Target sequence, a response regulator from Runella (possibly one domain of it): MLLLIKPDYHGFMSNTSIHILLVDDYPQSLEELKEKTASIKGVKIVDSLIDSRKVIPLLAHTSKLDIILLDVHMPYLTGVDVAYQVRALYPSTKILFLTTTEDETNIHEALKAGVQGHILKSAPQEEFEKALSALKQNKSYFNGESV

Starting binder, a 67-residue minibinder: SLLEIIEDLLERGEPPAEELGSFRGALAYIRRLKRRKGATPRYNRLERMAEEAVARLEAEVRREAAQ

Structure prediction before any mutation:
Amino acid sequence: MLLLIKPDYHGFMSNTSIHILLVDDYPQSLEELKEKTASIKGVKIVDSLIDSRKVIPLLAHTSKLDIILLDVHMPYLTGVDVAYQVRALYPSTKILFLTTTEDETNIHEALKAGVQGHILKSAPQEEFEKALSALKQNKSYFNGESV
Amino acid sequence: SLLEIIEDLLERGEPPAEELGSFRGALAYIRRLKRRKGATPRYNRLERMAEEAVARLEAEVRREAAQ
Repeated sequence: MLLLIKPDYHGFMSNTSIHILLVDDYPQSLEELKEKTASIKGVKIVDSLIDSRKVIPLLAHTSKLDIILLDVHMPYLTGVDVAYQVRALYPSTKILFLTTTEDETNIHEALKAGVQGHILKSAPQEEFEKALSALKQNKSYFNGESV
Repeated sequence: SLLEIIEDLLERGEPPAEELGSFRGALAYIRRLKRRKGATPRYNRLERMAEEAVARLEAEVRREAAQ
């Protein structure tokens, strides 16, 4: 009889949860995103930001963050700007770009930034669940394609 | 064009492991092009190049994680 007696210790919060940060400069979009992602089992929203310039200062105080859901088109620091900063300073944190349309400009920006995924804001909750699960497992997710 | 950018990405030789996300993105886009526009020798070649790059980078990431 084989016993599994040792749980993995991964941090300072839940060992099996997916910890996310939401960044979107439009408050209505941010609230809709909160509602959609909070409904997903095992997802914990660490914080939500309307000002992209506050991402790095927040990460300096946060030791358990798995994925940033990041709007691409924001004033001052764009999603691409933030992605470069996060990848340089917090390389274990995954980035999922959020867009309103599926066009080549948004795909180009995702490739340039080297993010792990890209999804439409209008995507159903089930697609968000798939994307977050894929990124947590060190896979990538691009508008319905898990890679 | 985006396809030319992807071709340039794939032709850069030995990319560092942190570029894995960019190469996975390129692969996903090529596969979508094939579904939408049909397979061509160009798309098939680019897909193979992207698959080989992703496999190499995934192996490197695994190796680094084991150290």

The site on the target combined a helical face (E104, I107, H108, L111) with strand residues (S140, F142, E145, V147), bordered by R87 and by loops bearing E102 and N138. The binder met it with its first two helices. All structures and binding effects described here were computed, and none was measured.

## Variant 1: R32F

Computed binding went down with R32F. In the binder's second helix, R32 had formed a salt bridge with target E102, which phenylalanine cannot make. The variant had no reliable bound structure, so the starting sequence remained the working design.

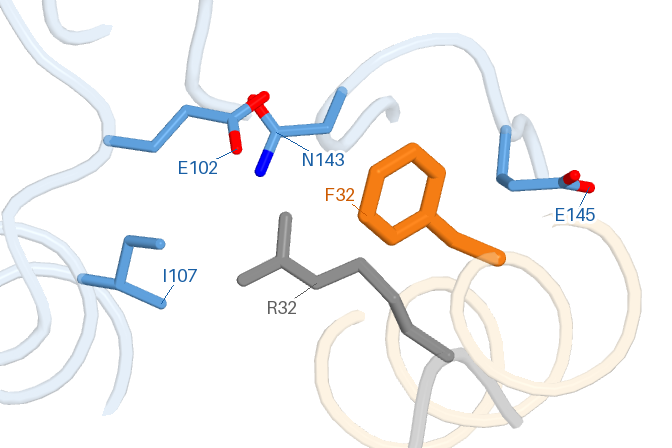
R32F near target E102, N143 and E145, with the old side chain in gray, the new one in orange and target residues in blue. The close-ups each come from a single predicted structure, whose polar contacts are dashed; the description keeps to bonds found in a majority of the models.

## Variant 2: R24Q

R24Q was predicted to be harmful and was dropped. Binder R24, in the second helix, had hydrogen-bonded to the backbone of target N138 and lain against S140 and V147. The model could not place the variant with confidence, perhaps because the shorter, neutral glutamine could not span these partners.

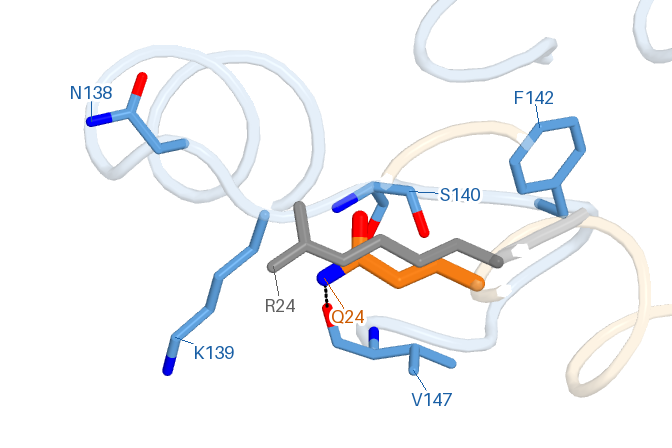
R24Q with target N138, S140 and V147.

## Variant 3: L2V

L2V was superior by the score and became the working design. In the binder's first helix, L2 had touched target E104, I107 and H108, whereas V2 touched only E104 and I107. Binder Y29 also lost its hydrogen bond to E104. A smaller hydrophobic group may have fitted more easily, but the contacts alone did not explain the gain.

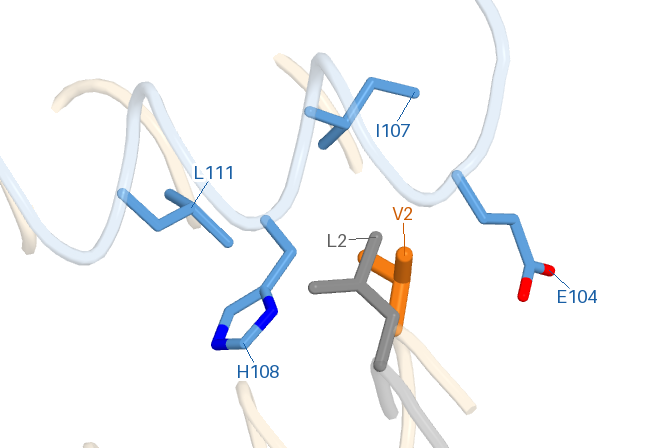
L2V with target E104, I107 and H108.

## Variant 4: E18D

E18D gave a predicted loss and was discarded. This second-helix residue hydrogen-bonded to target R87 through its backbone both before and after the acidic side chain was shortened, leaving the loss unexplained.

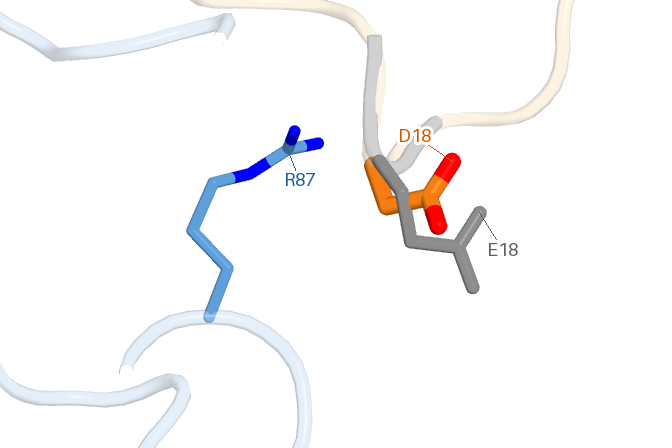
E18D beside target R87.

## Variant 5: I5S/S22K/G25F

With I5S/S22K/G25F, computed binding went up, and all three substitutions entered the working design. In the binder's first helix, S5 hydrogen-bonded to target H108, where isoleucine had only packed. In the second, S22 had hydrogen-bonded to the backbone of target L111, while K22 merely grazed L111, K112 and G114. G25 had scarcely reached the target, but F25 nestled against A110, L111, G117, H118 and F142.

Elsewhere, binder V2 gained contact with H108 and a backbone hydrogen bond to E104, and the G21 backbone bonded to S140. Binder I6 lost contact with L111, E18 with R87, and R24 with S140. Filling a largely hydrophobic space with an aromatic ring was a plausible benefit, although no single substitution could be credited.

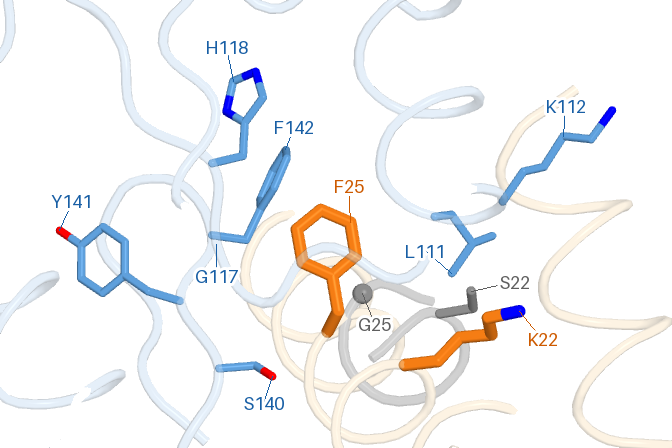
G25F and S22K with target L111, K112, G117, H118 and F142.

## Variant 6: G21I

G21I left computed binding about level and was not adopted. The backbone hydrogen bond from this second-helix position to target S140 gave way to isoleucine packing against G114 and Q116, and binder K22 settled against G114. The added packing may have offset the lost bond.

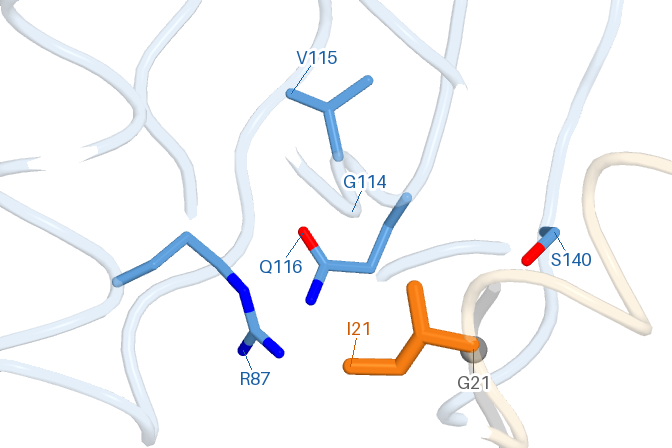
G21I with target G114, Q116 and S140.

## Variant 7: K22T

K22T was far less likely to bind, by the model, and was set aside. Binder K22 had only brushed target L111, K112 and G114, yet the variant had no dependable pose. Such light contacts did not account for the loss, though threonine's branching near the backbone may have suited the helix less well than lysine or the original serine.

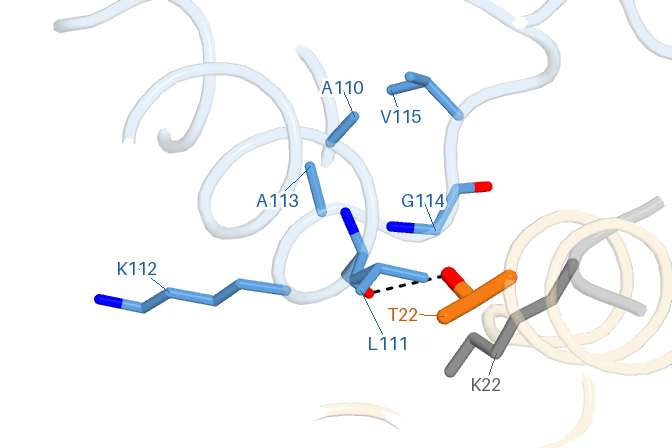
K22T with target L111, K112 and G114.

## Variant 8: R31H

R31H was predicted to be harmless but no improvement, so arginine stayed. Both residues rested against target E145 from the binder's second helix, although the V2 backbone lost its hydrogen bond to E104. A full positive charge appeared unnecessary here.

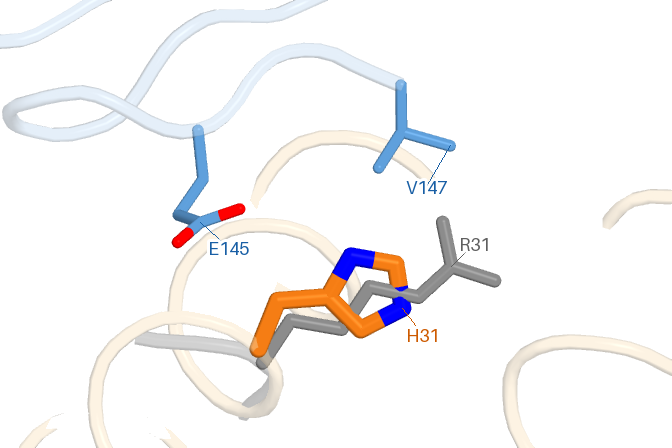
R31H with target E145 and V147.

## Variant 9: R24V/F25Y/L27M

A large predicted loss followed R24V/F25Y/L27M, which was rejected. No trustworthy complex emerged. On the binder's second helix, valine removed the side chain that had reached the target N138 backbone, tyrosine added a hydroxyl to the ring lying against L111 and F142, and methionine replaced the leucine touching V147. Their effects could not be separated.

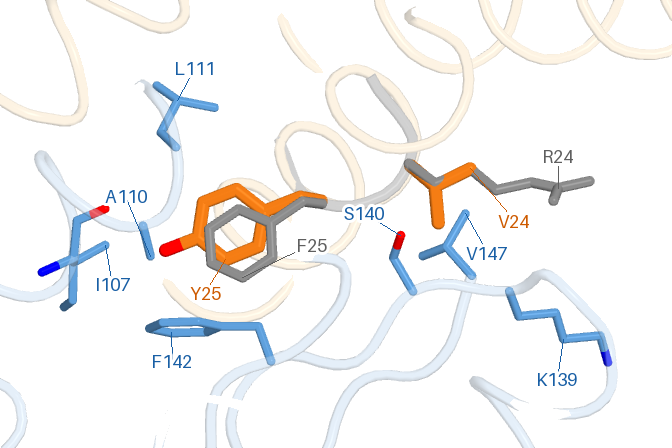
F25Y and R24V, laid onto the earlier design's pose, with target A110, L111, F142 and V147.

## Variant 10: R31E

Computed binding went down sharply with R31E, and it was not kept. Binder R31 had lain against target E145, and the variant could not be positioned reliably. Since histidine had been tolerated, repulsion between the two glutamates was a likelier cause than the absence of arginine.

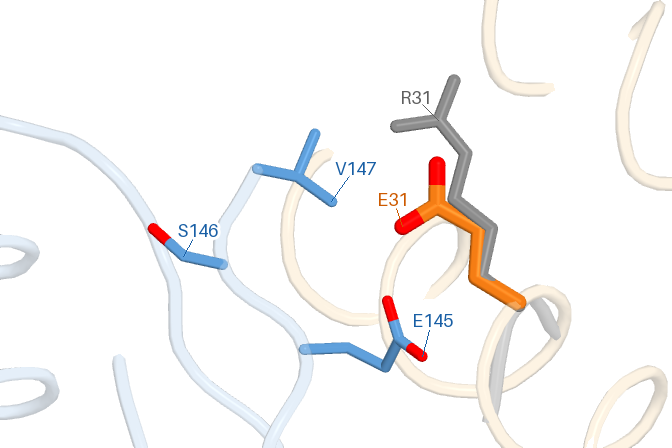
R31E, laid onto the earlier design's pose, near target E145 and V147.

## Variant 11: V2Q

V2Q was far inferior by the score, so valine remained. Binder V2 had sat against target E104, I107 and H108, and the bound arrangement became uncertain with glutamine. Together with the earlier leucine, this suggested a preference for a compact, nonpolar side chain beside I107.

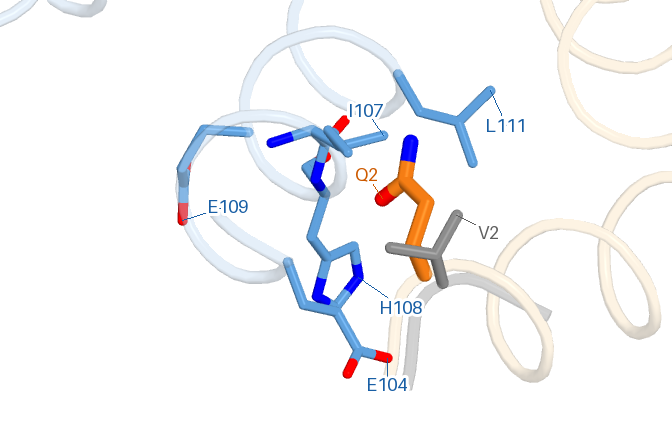
V2Q, laid onto the earlier design's pose, with target E104, I107 and H108.

## Variant 12: Y29R

Y29R was predicted to be very harmful and was abandoned. In the binder's second helix, Y29 had covered target I107 and F142. A flexible, charged arginine was probably a poor match for that hydrophobic surface, and the model found no convincing pose.

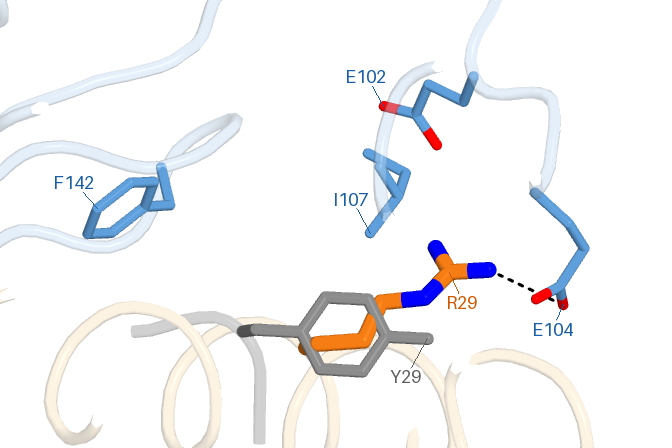
Y29R with target I107 and F142.

## Variant 13: G13D/F25A/Y29L

G13D/F25A/Y29L made the binder much less likely to bind, by the model, and went no further. Binder G13, in a loop, had made no lasting target contact. The other substitutions removed the rings that had covered target I107, L111 and F142, and no reliable complex remained. Lost packing was a reasonable explanation, but an effect of D13 on the loop could not be excluded.

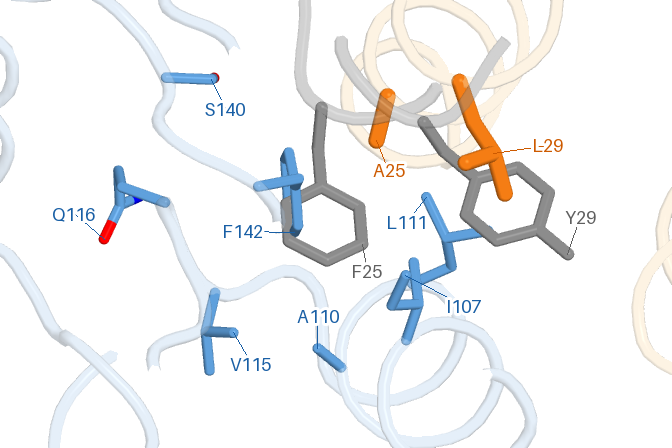
F25A and Y29L with target I107, A110, L111 and F142.

## Variant 14: L27H

L27H was inferior by the score, leaving the working design unchanged. Histidine, like leucine, touched target V147. Binder F25 gained a backbone hydrogen bond to S140 and R31 a salt bridge with E145, while V2 lost its bond to E104. The polar ring may have been a poorer partner for valine, outweighing the new interactions.

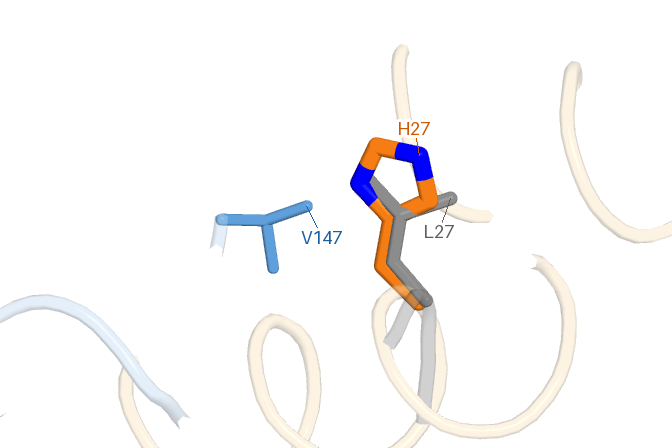
L27H beside target V147.

## Variant 15: Y29F

Y29F produced a large predicted loss and was not retained. Binder F29 still contacted target I107 and F142, as tyrosine had. The missing hydroxyl evidently mattered to the model, but the contacts did not show why: its hydrogen bond to E104 had already disappeared with L2V.

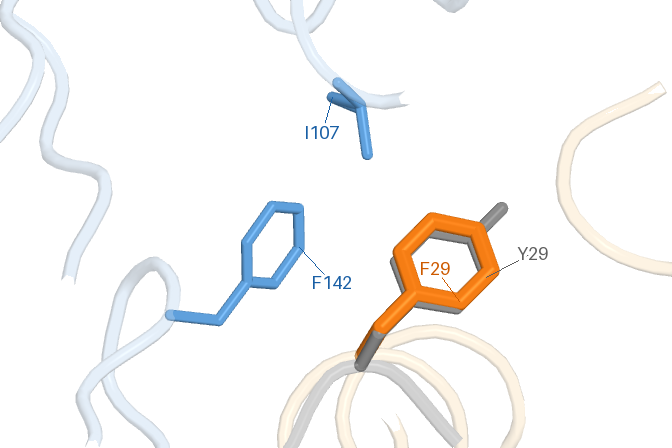
Y29F with target I107 and F142.

## Variant 16: Y29W

With Y29W, computed binding went down steeply, and tyrosine was kept. The larger ring also lay against target I107 and F142, so the contacts offered no explanation. Taken with Y29F, the result implied that aromatic character alone was insufficient.

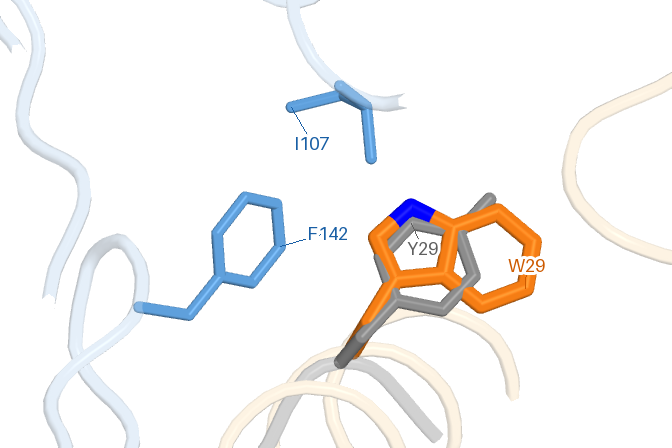
Y29W with target I107 and F142.

## Variant 17: R32F

R32F, now made in the updated working design, was predicted to be helpful and was adopted. Binder R32 had formed a salt bridge with target E102, touched F142 and N143, and hydrogen-bonded to the N143 backbone. F32 gave up the polar bonds but packed against all three residues. Binder R35 took up a hydrogen bond to the N143 backbone, F25 gained contact with Q116, and S5 packed against H108.

The same substitution had been a predicted loss in the starting design, where the salt bridge was the only contact at this position. The intervening substitutions may have seated the helix so that a ring could use F142.

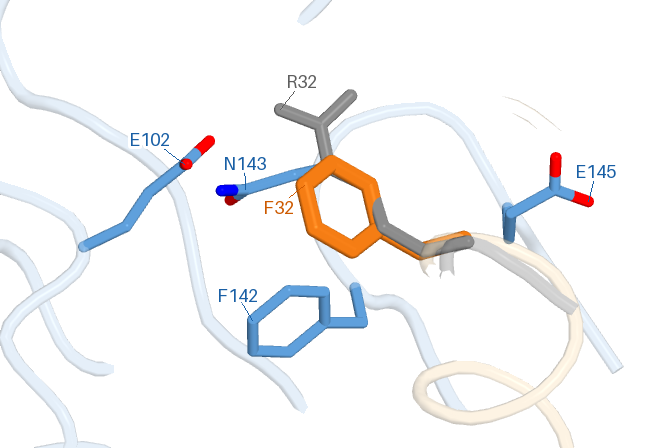
R32F with target E102, F142, N143 and E145.

## Final design

The best design carried L2V/I5S/S22K/G25F/R32F. It was far superior to the start by the score, and its interface was modelled with confidence.

Final sequence: SVLESIEDLLERGEPPAEELGKFRFALAYIRFLKRRKGATPRYNRLERMAEEAVARLEAEVRREAAQ

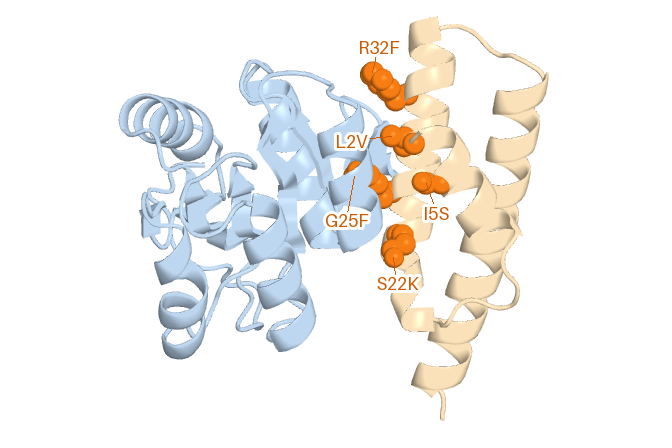
The final complex, with the target in pale blue, the binder in pale orange and the side chains that differ from the start as orange spheres.

The predictions favored covering the target's I107, L111 and F142 surface with a compact hydrophobic residue at binder position 2, phenylalanine at 25 and specifically tyrosine at 29. Phenylalanine at 32 was favored only after the other substitutions were in place. Support for F25, like that for S5 beside target H108, came only from combined changes.

Around this core, the model preferred arginine at binder position 24 to reach the target N138 backbone, leucine at 27 against V147, and lysine over threonine at 22. Binder R35 and R36 supplied salt bridges to target E145 and E102, though neither was varied. Position 21 tolerated isoleucine and position 31 histidine. The predictions argued against an acid at 31 facing E145, polar replacements at 2 or 27, shorter side chains at 18 or 24, and even close aromatic substitutes for Y29.